The target is a DUF2059 domain-containing protein from an unclassified Bradyrhizobium.

Target sequence: MKHRCRYVVVASAIWLTAAAPPSARAQATSQESLAAAKELVSVMHMNDQATALLPIVLKNLRPTIVQGRAEVALQYDALIPKFTQAFQGRVSEFSDAIAVIYARNFSADDLRTMAEFYRTPTGQRVLQKLPSVTQESSIAGQKFGQALGEEIRKQMVDELRKKGLDL

Starting binder: MKKLSKKDKRKAKKSEKKLEKILEKIFSKLYKLVVPIYVNGQFDPDEVEDVIEEIKDLFKKLD

Predicted starting complex, target first:
């Protein structure tokens, strides 16, 4: 229900500022575009990042589910390989669908240009560091918003008091 | 090697069913976990936290 506009789709934003692709959806997915899209997915390590989330989720859930009960811990830990294998297969299916979406929206040349950037040492550092930069920026934004909200609240209280409201 | 009693087998099966429901919830929320990676190049910590809290709430209701 909440739509988070946290898309930092730098490549998409840059590519979308060009003239609207007149038949991007009607540009049939070519073998060349699809291959380039799959290369981009691979260079950005998208599948590896996606499969790494499951251990994080399961680790965070473990205390709540296990609650110090050794029998439950054994069952929980024994299911992890099954969960991981199933999740990895679903990520692979999703990854293939995403590659088709990219191939429909970008030319093979665009996709290869994106992959060339991410293949560089700088591109790899971007992939590694952007999560931290995003998290730190979010924390800074929260602090800014809290400080602004306090200042506005103080101004509202002061204005009410000037109008003779006892607070 | 210890045999499982009938009581122990019933507890193990009940716990397995609860864990399977958690699996189903995780898979139903797959898009929240992975779409940001494919769109933004990174996971969204707030979406991951939301999924974790939804599963914790589901687990509490299963008790």
């Amino acid at each position: 229900m909440k739509h988070r506009c946290r898309y930092v789709v730098v490549a998409s934003a840059i590519w979308l500022t060009a003239a609207a692709p007149p038949s991007a959806r009607a540009q049939a997915t070519s073998q060349e575009s699809l291959a380039a899209a799959k290369e981009l997915v691979s260079v950005m390590h998208m599948n590896d990042q996606a499969t790494a989330l499951l251990p994080i989720v399961l680790k965070n859930l473990r205390p709540t589910i296990v609650q110090g009960r050794a029998e439950v811990a054994l069952q929980y830990d024994a299911l992890i390989p099954k969960f991981t294998q199933a999740f990895q297969g679903r990520v692979s299916e999703f990854s293939d669908a995403i590659a088709v979406i990219y191939a429909r929206n970008f030319s093979a040349d665009d996709l290869r240009t994106m992959a060339e950037f991410y293949r560089t040492p700088t591109g790899q550092r971007v992939l590694q560091k952007l999560p931290s930069v995003t998290q730190e920026s979010s924390i800074a934004g929260q602090k800014f918003g809290q400080a602004l909200g306090e200042e506005i609240r103080k101004q509202m209280v002061d204005e009410l008091r000037k109008k003779g409201l006892d607070l | 090697m210890k045999k499982l009693s009938k009581k122990d087998k019933r507890k193990a099966k009940k716990s397995e069913k609860k864990l399977e429901k958690i699996l189903e919830k995780i898979f139903s929320k797959l898009y929240k976990l992975v779409v940001p990676i494919y769109v933004n190049g990174q996971f969204d910590p707030d979406e991951v936290e939301d999924v974790i809290e939804e599963i914790k709430d589901l687990f509490k209701k299963l008790d």

Every structure and effect here is computed, by comparing predicted interfaces, and none is measured.

## Mutant 1: Y31F/Y38M

We begin with Y31F/Y38M, and the resulting binder is predicted to hold the target more loosely than the running best, our starting design. Binder Y31, in the first helix, has no steady target contact. Y38 has many: it packs against target M46, A50, F94, S95 and I98, hydrogen-bonds to N47, and makes a backbone hydrogen bond with Y102. The mutant cannot be placed reliably on the target. Losing that ring and hydroxyl is a plausible cause, but two things change at once.

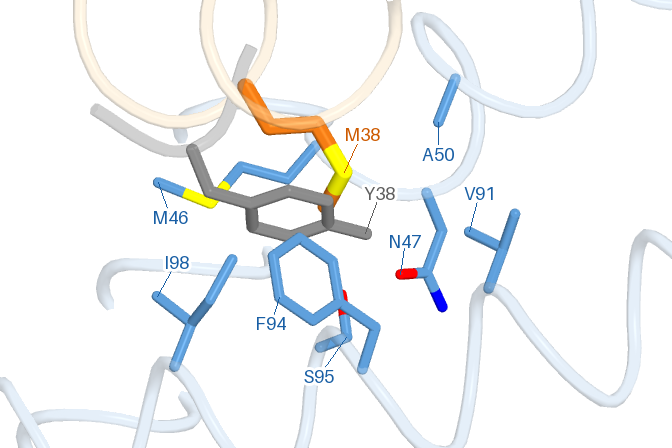
Y38M near target M46, N47, F94 and I98, with the old side chain gray, the new one orange and target residues blue. Only one of the repeated predictions is pictured each time, with dashes for its possible hydrogen bonds; some don't hold up in repeat predictions, and the text doesn't count them.

## Mutant 2: V35G

The V35G variant is a weaker predicted binder than the running best. Binder V35 rests against target F94, and with glycine there, no dependable pose emerges. Glycine removes the side chain and makes a helix more flexible, and either could matter.

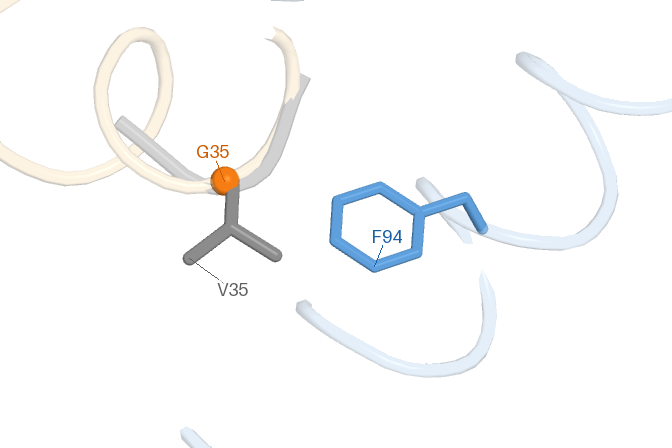
V35G beside target F94.

## Mutant 3: V35I/Y38K

Now V35I/Y38K: likely a far poorer binder than the running best, with no convincing model of the complex. Isoleucine keeps position 35 hydrophobic, while lysine brings a charge to the largely nonpolar pocket that holds Y38. Lysine is the natural suspect, though we cannot separate the two.

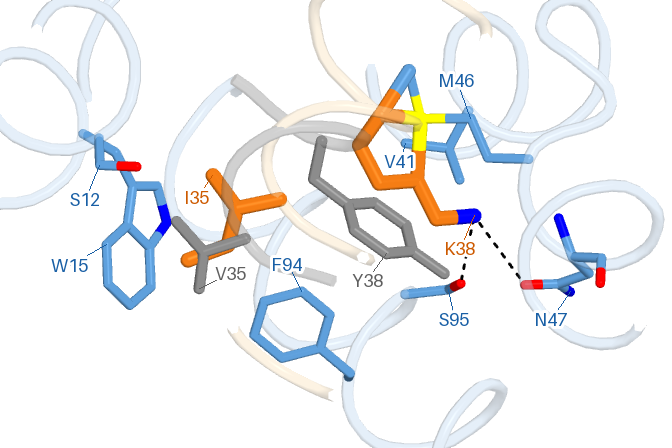
V35I/Y38K with target M46, N47, F94 and S95.

## Mutant 4: Y38N

In the Y38N variant, predicted recognition of the target is much poorer, and the pose is again uncertain. Here position 38 changes alone. Asparagine can hydrogen-bond, but it is probably too short and polar to fill the space among target M46, F94 and I98.

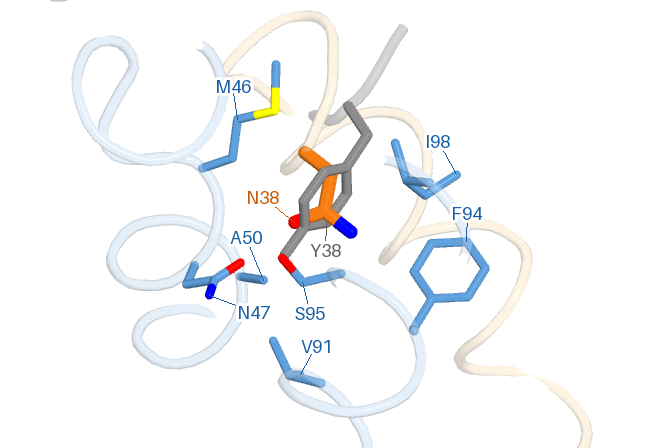
Y38N laid onto the earlier design's pose, among target M46, N47, F94 and I98.

## Mutant 5: F27E/F43I

For F27E/F43I, the computed effect on binding is unfavorable. Binder F27, in the first helix, trades its packing against target A86 and F87 for a salt bridge from glutamate to R90. In the loop, isoleucine at 43 touches target L53 just as phenylalanine does. The backbone hydrogen bond between binder A12 and target Q75 also disappears. The new charge pair may not repay the lost aromatic packing.

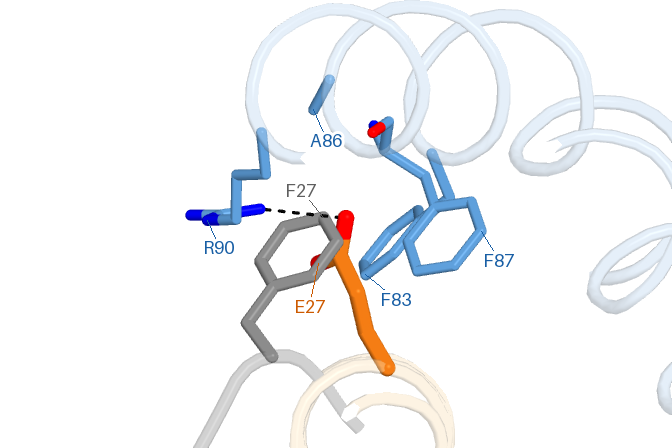
F27E near target F83, A86, F87 and R90.

## Mutant 6: P36D

Next we evaluate P36D, and the model gives a much looser binder than the running best, with no trustworthy pose. Binder P36 has no steady target contact, so contacts do not explain this. Proline may shape the end of the first helix, but that is conjecture.

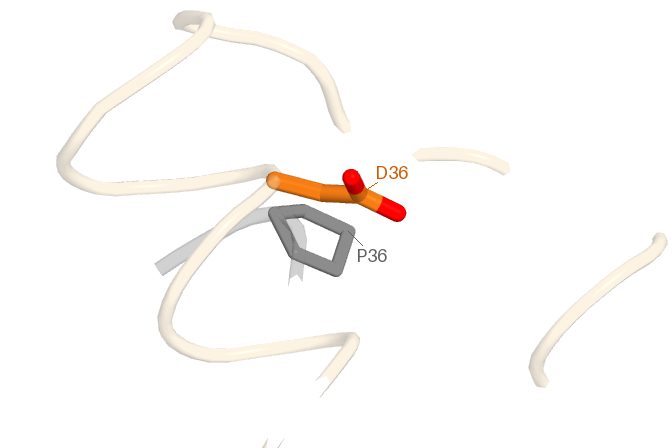
P36D, with no target residue close enough to draw.

## Mutant 7: F43K/F59M

The F43K/F59M variant is predicted to be far weaker than the running best. Binder F43 lies against target L53, and F59, in the second helix, against T64 and I65. With both rings gone, the binder finds no settled position. Lysine seems a poor partner for leucine, but either replacement could contribute.

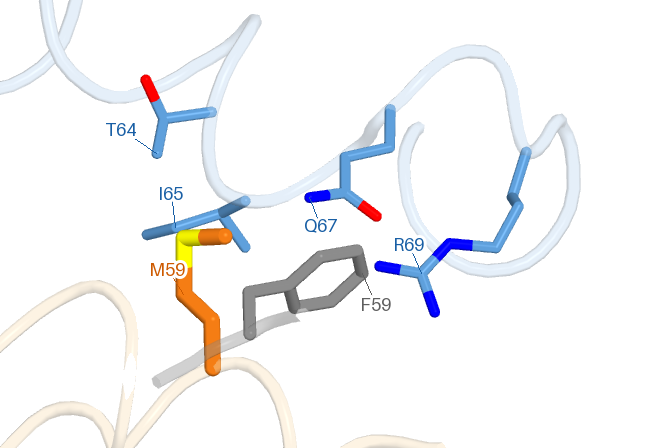
F59M near target T64, I65, Q67 and R69.

## Mutant 8: A12V/Y38E

Take A12V/Y38E: likely a much poorer binder than the running best, again without a reliable pose. Binder A12 meets target Q75 through a backbone hydrogen bond, which valine could in principle keep. Glutamate at 38 brings a negative charge to the tyrosine's pocket. That fits our earlier losses there, although valine may share the blame.

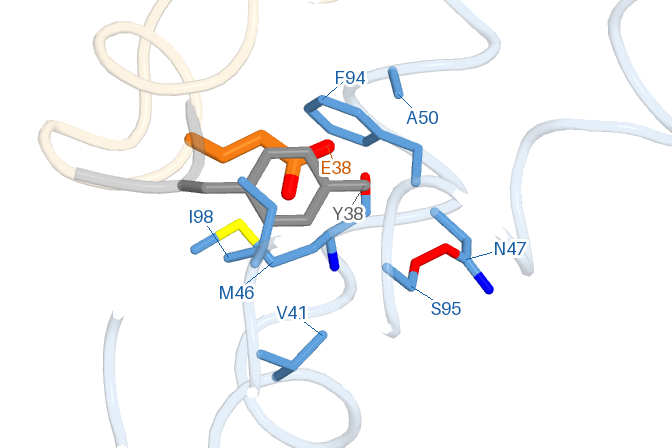
Y38E among target M46, N47, F94 and I98.

## Mutant 9: F27E

With F27E alone, modelled recognition of the target is poorer. The glutamate packs against target R90 and forms the salt bridge again, but the contacts with A86 and F87 go, as does the one between binder V35 and target F94. So F27E is enough to cause a loss, which suggests that this patch prefers a hydrophobic ring to a charge.

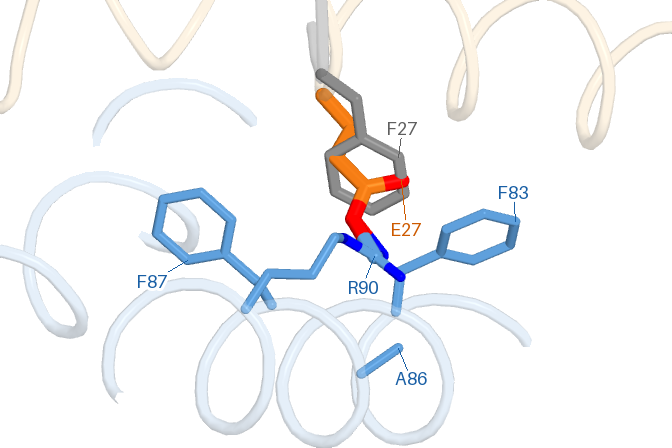
F27E with target A86, F87 and R90.

## Mutant 10: V34L/F59I

The predicted effect of V34L/F59I on binding is favorable. Binder L34 touches the same target residues as the valine, A50 and F94, and I59 keeps the phenylalanine's partners, T64 and I65. The differences appear elsewhere: binder E20 reaches target F83, L33 reaches L53, and D63 hydrogen-bonds to Q67, while V35 leaves F94. Perhaps the reshaped side chains let the helices seat better, though neither can take the credit alone. We carry both forward in a new running best.

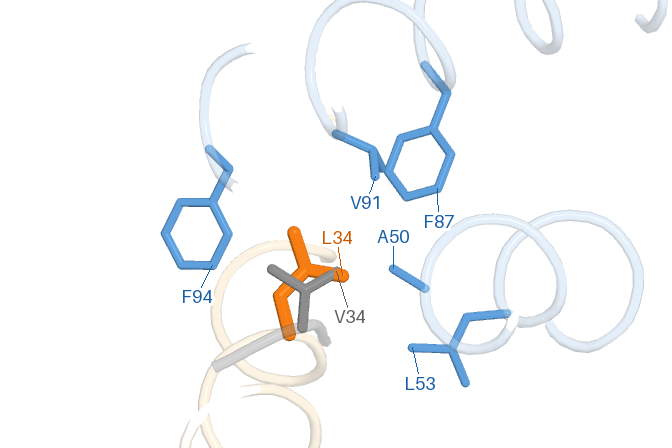
V34L near target A50, L53, F87 and F94.

## Mutant 11: L23F

Our next replacement is L23F, and the resulting binder is predicted to be tighter than the running best. Leucine at this first-helix position touches target L79 and F83. Phenylalanine keeps both and adds L58 and Y76, so the larger ring seems to fill a hydrophobic hollow more completely. Binder E16 and E20 lose contact with L79, and E20 with F83, yet the balance is positive. L23F joins the running best.

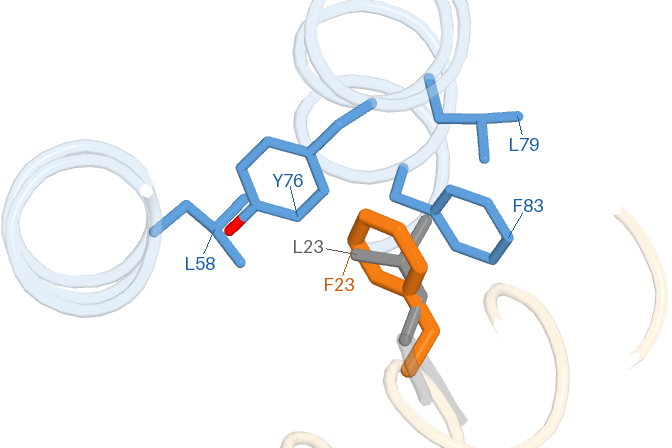
L23F among target L58, Y76, L79 and F83.

## Mutant 12: E16R/F43M

The E16R/F43M variant is about level with the running best in predicted binding. Binder position 16 only grazes target Q75, whichever charge it carries. Methionine at 43 keeps the contact with target L53, and adds I56 and a backbone hydrogen bond with Q49. A flexible hydrophobic side chain appears acceptable here, but the extra contacts bring no net gain, and we keep neither replacement.

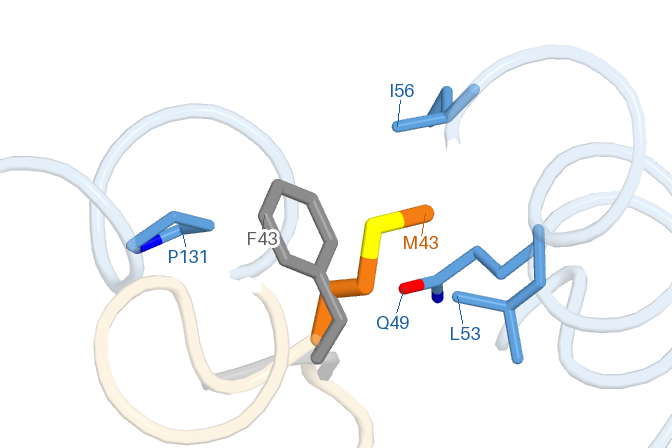
F43M near target Q49, L53, I56 and P131.

## Mutant 13: I37Y

Then I37Y: likely a far poorer binder than the running best. Binder I37 sits against target M46, Q49 and A50, and tyrosine gives up M46. Its neighbors suffer too: binder L34 leaves target A50, and the backbone hydrogen bonds of Y38 with target Y102 and G41 with target Q49 vanish. New contacts farther along the helix do not compensate. The ring is probably too bulky, disturbing the region around Y38.

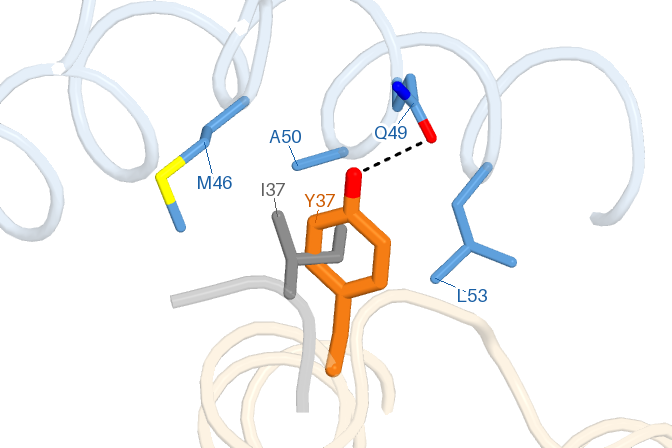
I37Y beside target M46, Q49, A50 and L53.

## Mutant 14: E16D/Y38H

In the E16D/Y38H variant, computed recognition is much poorer. Binder D16 gains a hydrogen bond to target Q75. H38 packs against target M46, I98 and Y102, but lacks the tyrosine's contacts with A50, F94 and S95 and both its hydrogen bonds. Elsewhere, binder I26 gains target F83 and F23 loses L58. Although histidine is not tested alone, the pattern suggests that a smaller, more polar ring cannot stand in for tyrosine.

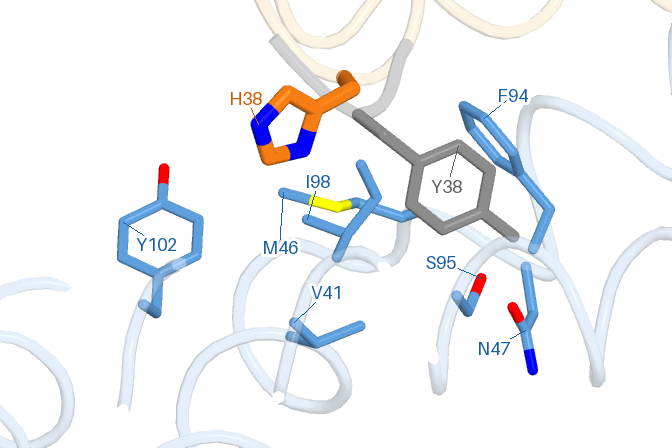
Y38H among target M46, N47, F94, I98 and Y102.

## Mutant 15: G41Y

For G41Y, the modelled effect on binding is strongly unfavorable. Binder G41, in the loop, makes a backbone hydrogen bond with target Q49. Tyrosine keeps it and adds packing against target M44 and M46, while binder E20 and F23 pick up target L79 and I80. These gains do not explain a loss. The loop may need a backbone shape that comes easily only to glycine.

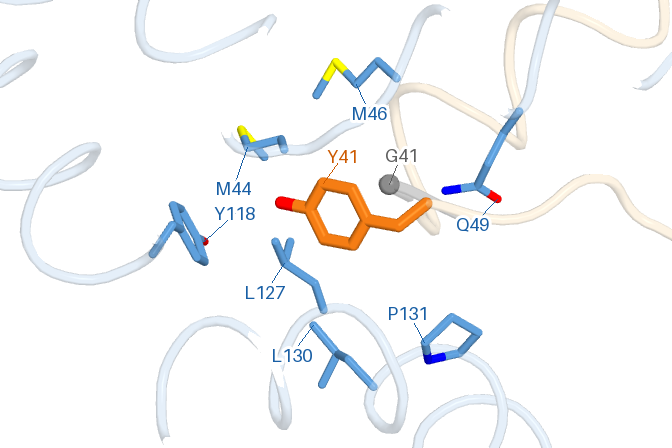
G41Y near target M44, M46, Q49 and L130.

## Mutant 16: Q42H/D44T

We turn to Q42H/D44T, which gives a tighter predicted binder than the running best. Binder Q42 lies against target L130 and P131. Histidine keeps both, and also packs against and hydrogen-bonds to T134. Binder D44 has no steady contact, whereas threonine touches T134 too. Beyond the loop, binder D46 now packs and hydrogen-bonds with target Q135, and L34 reaches L53. Together, these modestly sized polar side chains seem to suit this partly polar edge, and both go into the running best.

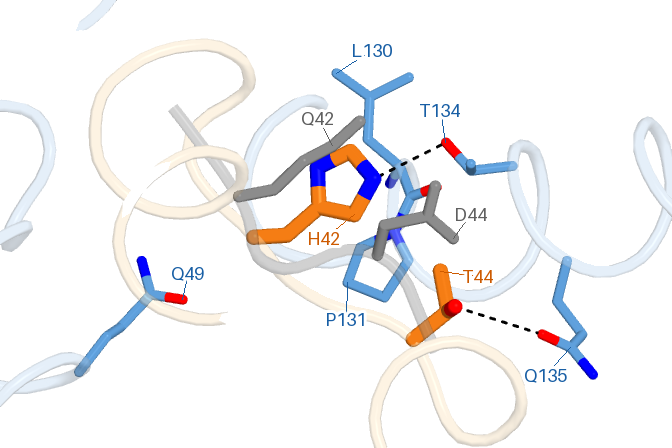
Q42H/D44T near target L130, P131, T134 and Q135.

## Mutant 17: Y31F/P36D

The Y31F/P36D variant is expected to bind more weakly than the running best. Binder F31 packs against target F87, R90 and F94, where tyrosine has no steady contact, and position 36 still has none. Binder L30 gains target L54, but L34 loses L53 and F87, and F43 loses I56. The loss echoes P36D alone, although here the pose survives, and we cannot tell what F31 contributes.

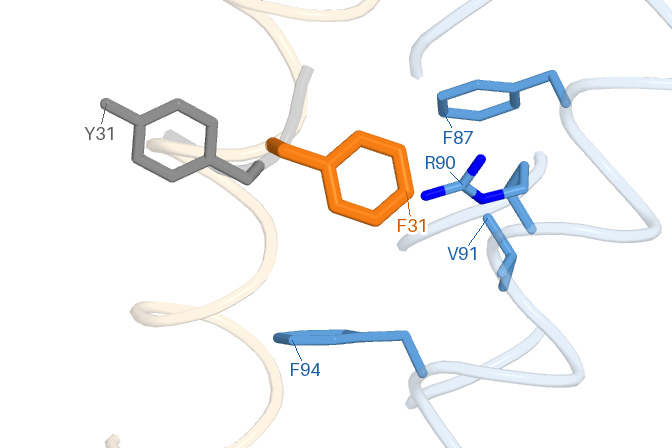
Y31F near target F87, R90, V91 and F94.

## What this target wants

Our best design is mutant 16, carrying L23F/V34L/Q42H/D44T/F59I. It is predicted to bind far better than the start, with a confidently modelled interface.

Final binder: MKKLSKKDKRKAKKSEKKLEKIFEKIFSKLYKLLVPIYVNGHFTPDEVEDVIEEIKDLIKKLD

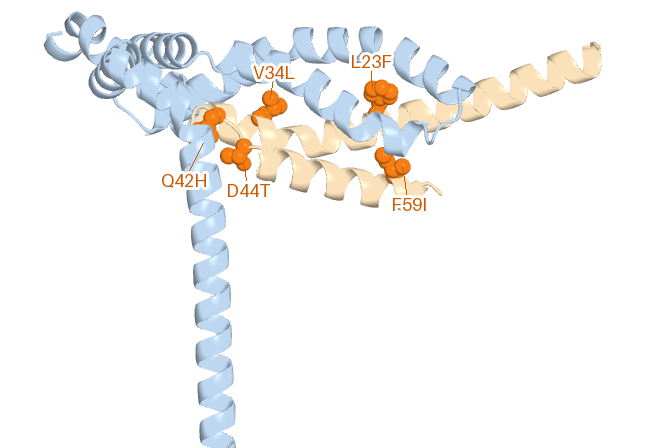
The final complex, with the target pale blue, the binder pale orange and the side chains that differ from the start as orange spheres.

The predictions favor a hydrophobic face along the binder's first helix, ending in tyrosine at 38, which combines packing against target M46, F94 and I98 with a hydrogen bond to N47. Every mutant that replaces it does worse. They also favor phenylalanine at 23, against target L58, Y76, L79 and F83, and at 27, against F87. Position 37 suits a compact isoleucine, and leucine at 34 is favored together with isoleucine at 59, which rests on target I65.

In the binder's loop, the predictions favor glycine at 41, a hydrophobic side chain at 43 against target L53, and the pair H42 and T44 against target T134.

They argue against small or charged residues at binder position 38, glutamate at 27, tyrosine at 37 or 41, glycine at 35 and aspartate in place of P36. Added contacts alone are a poor guide: with this target, even a new salt bridge or extra packing can come with weaker predicted binding.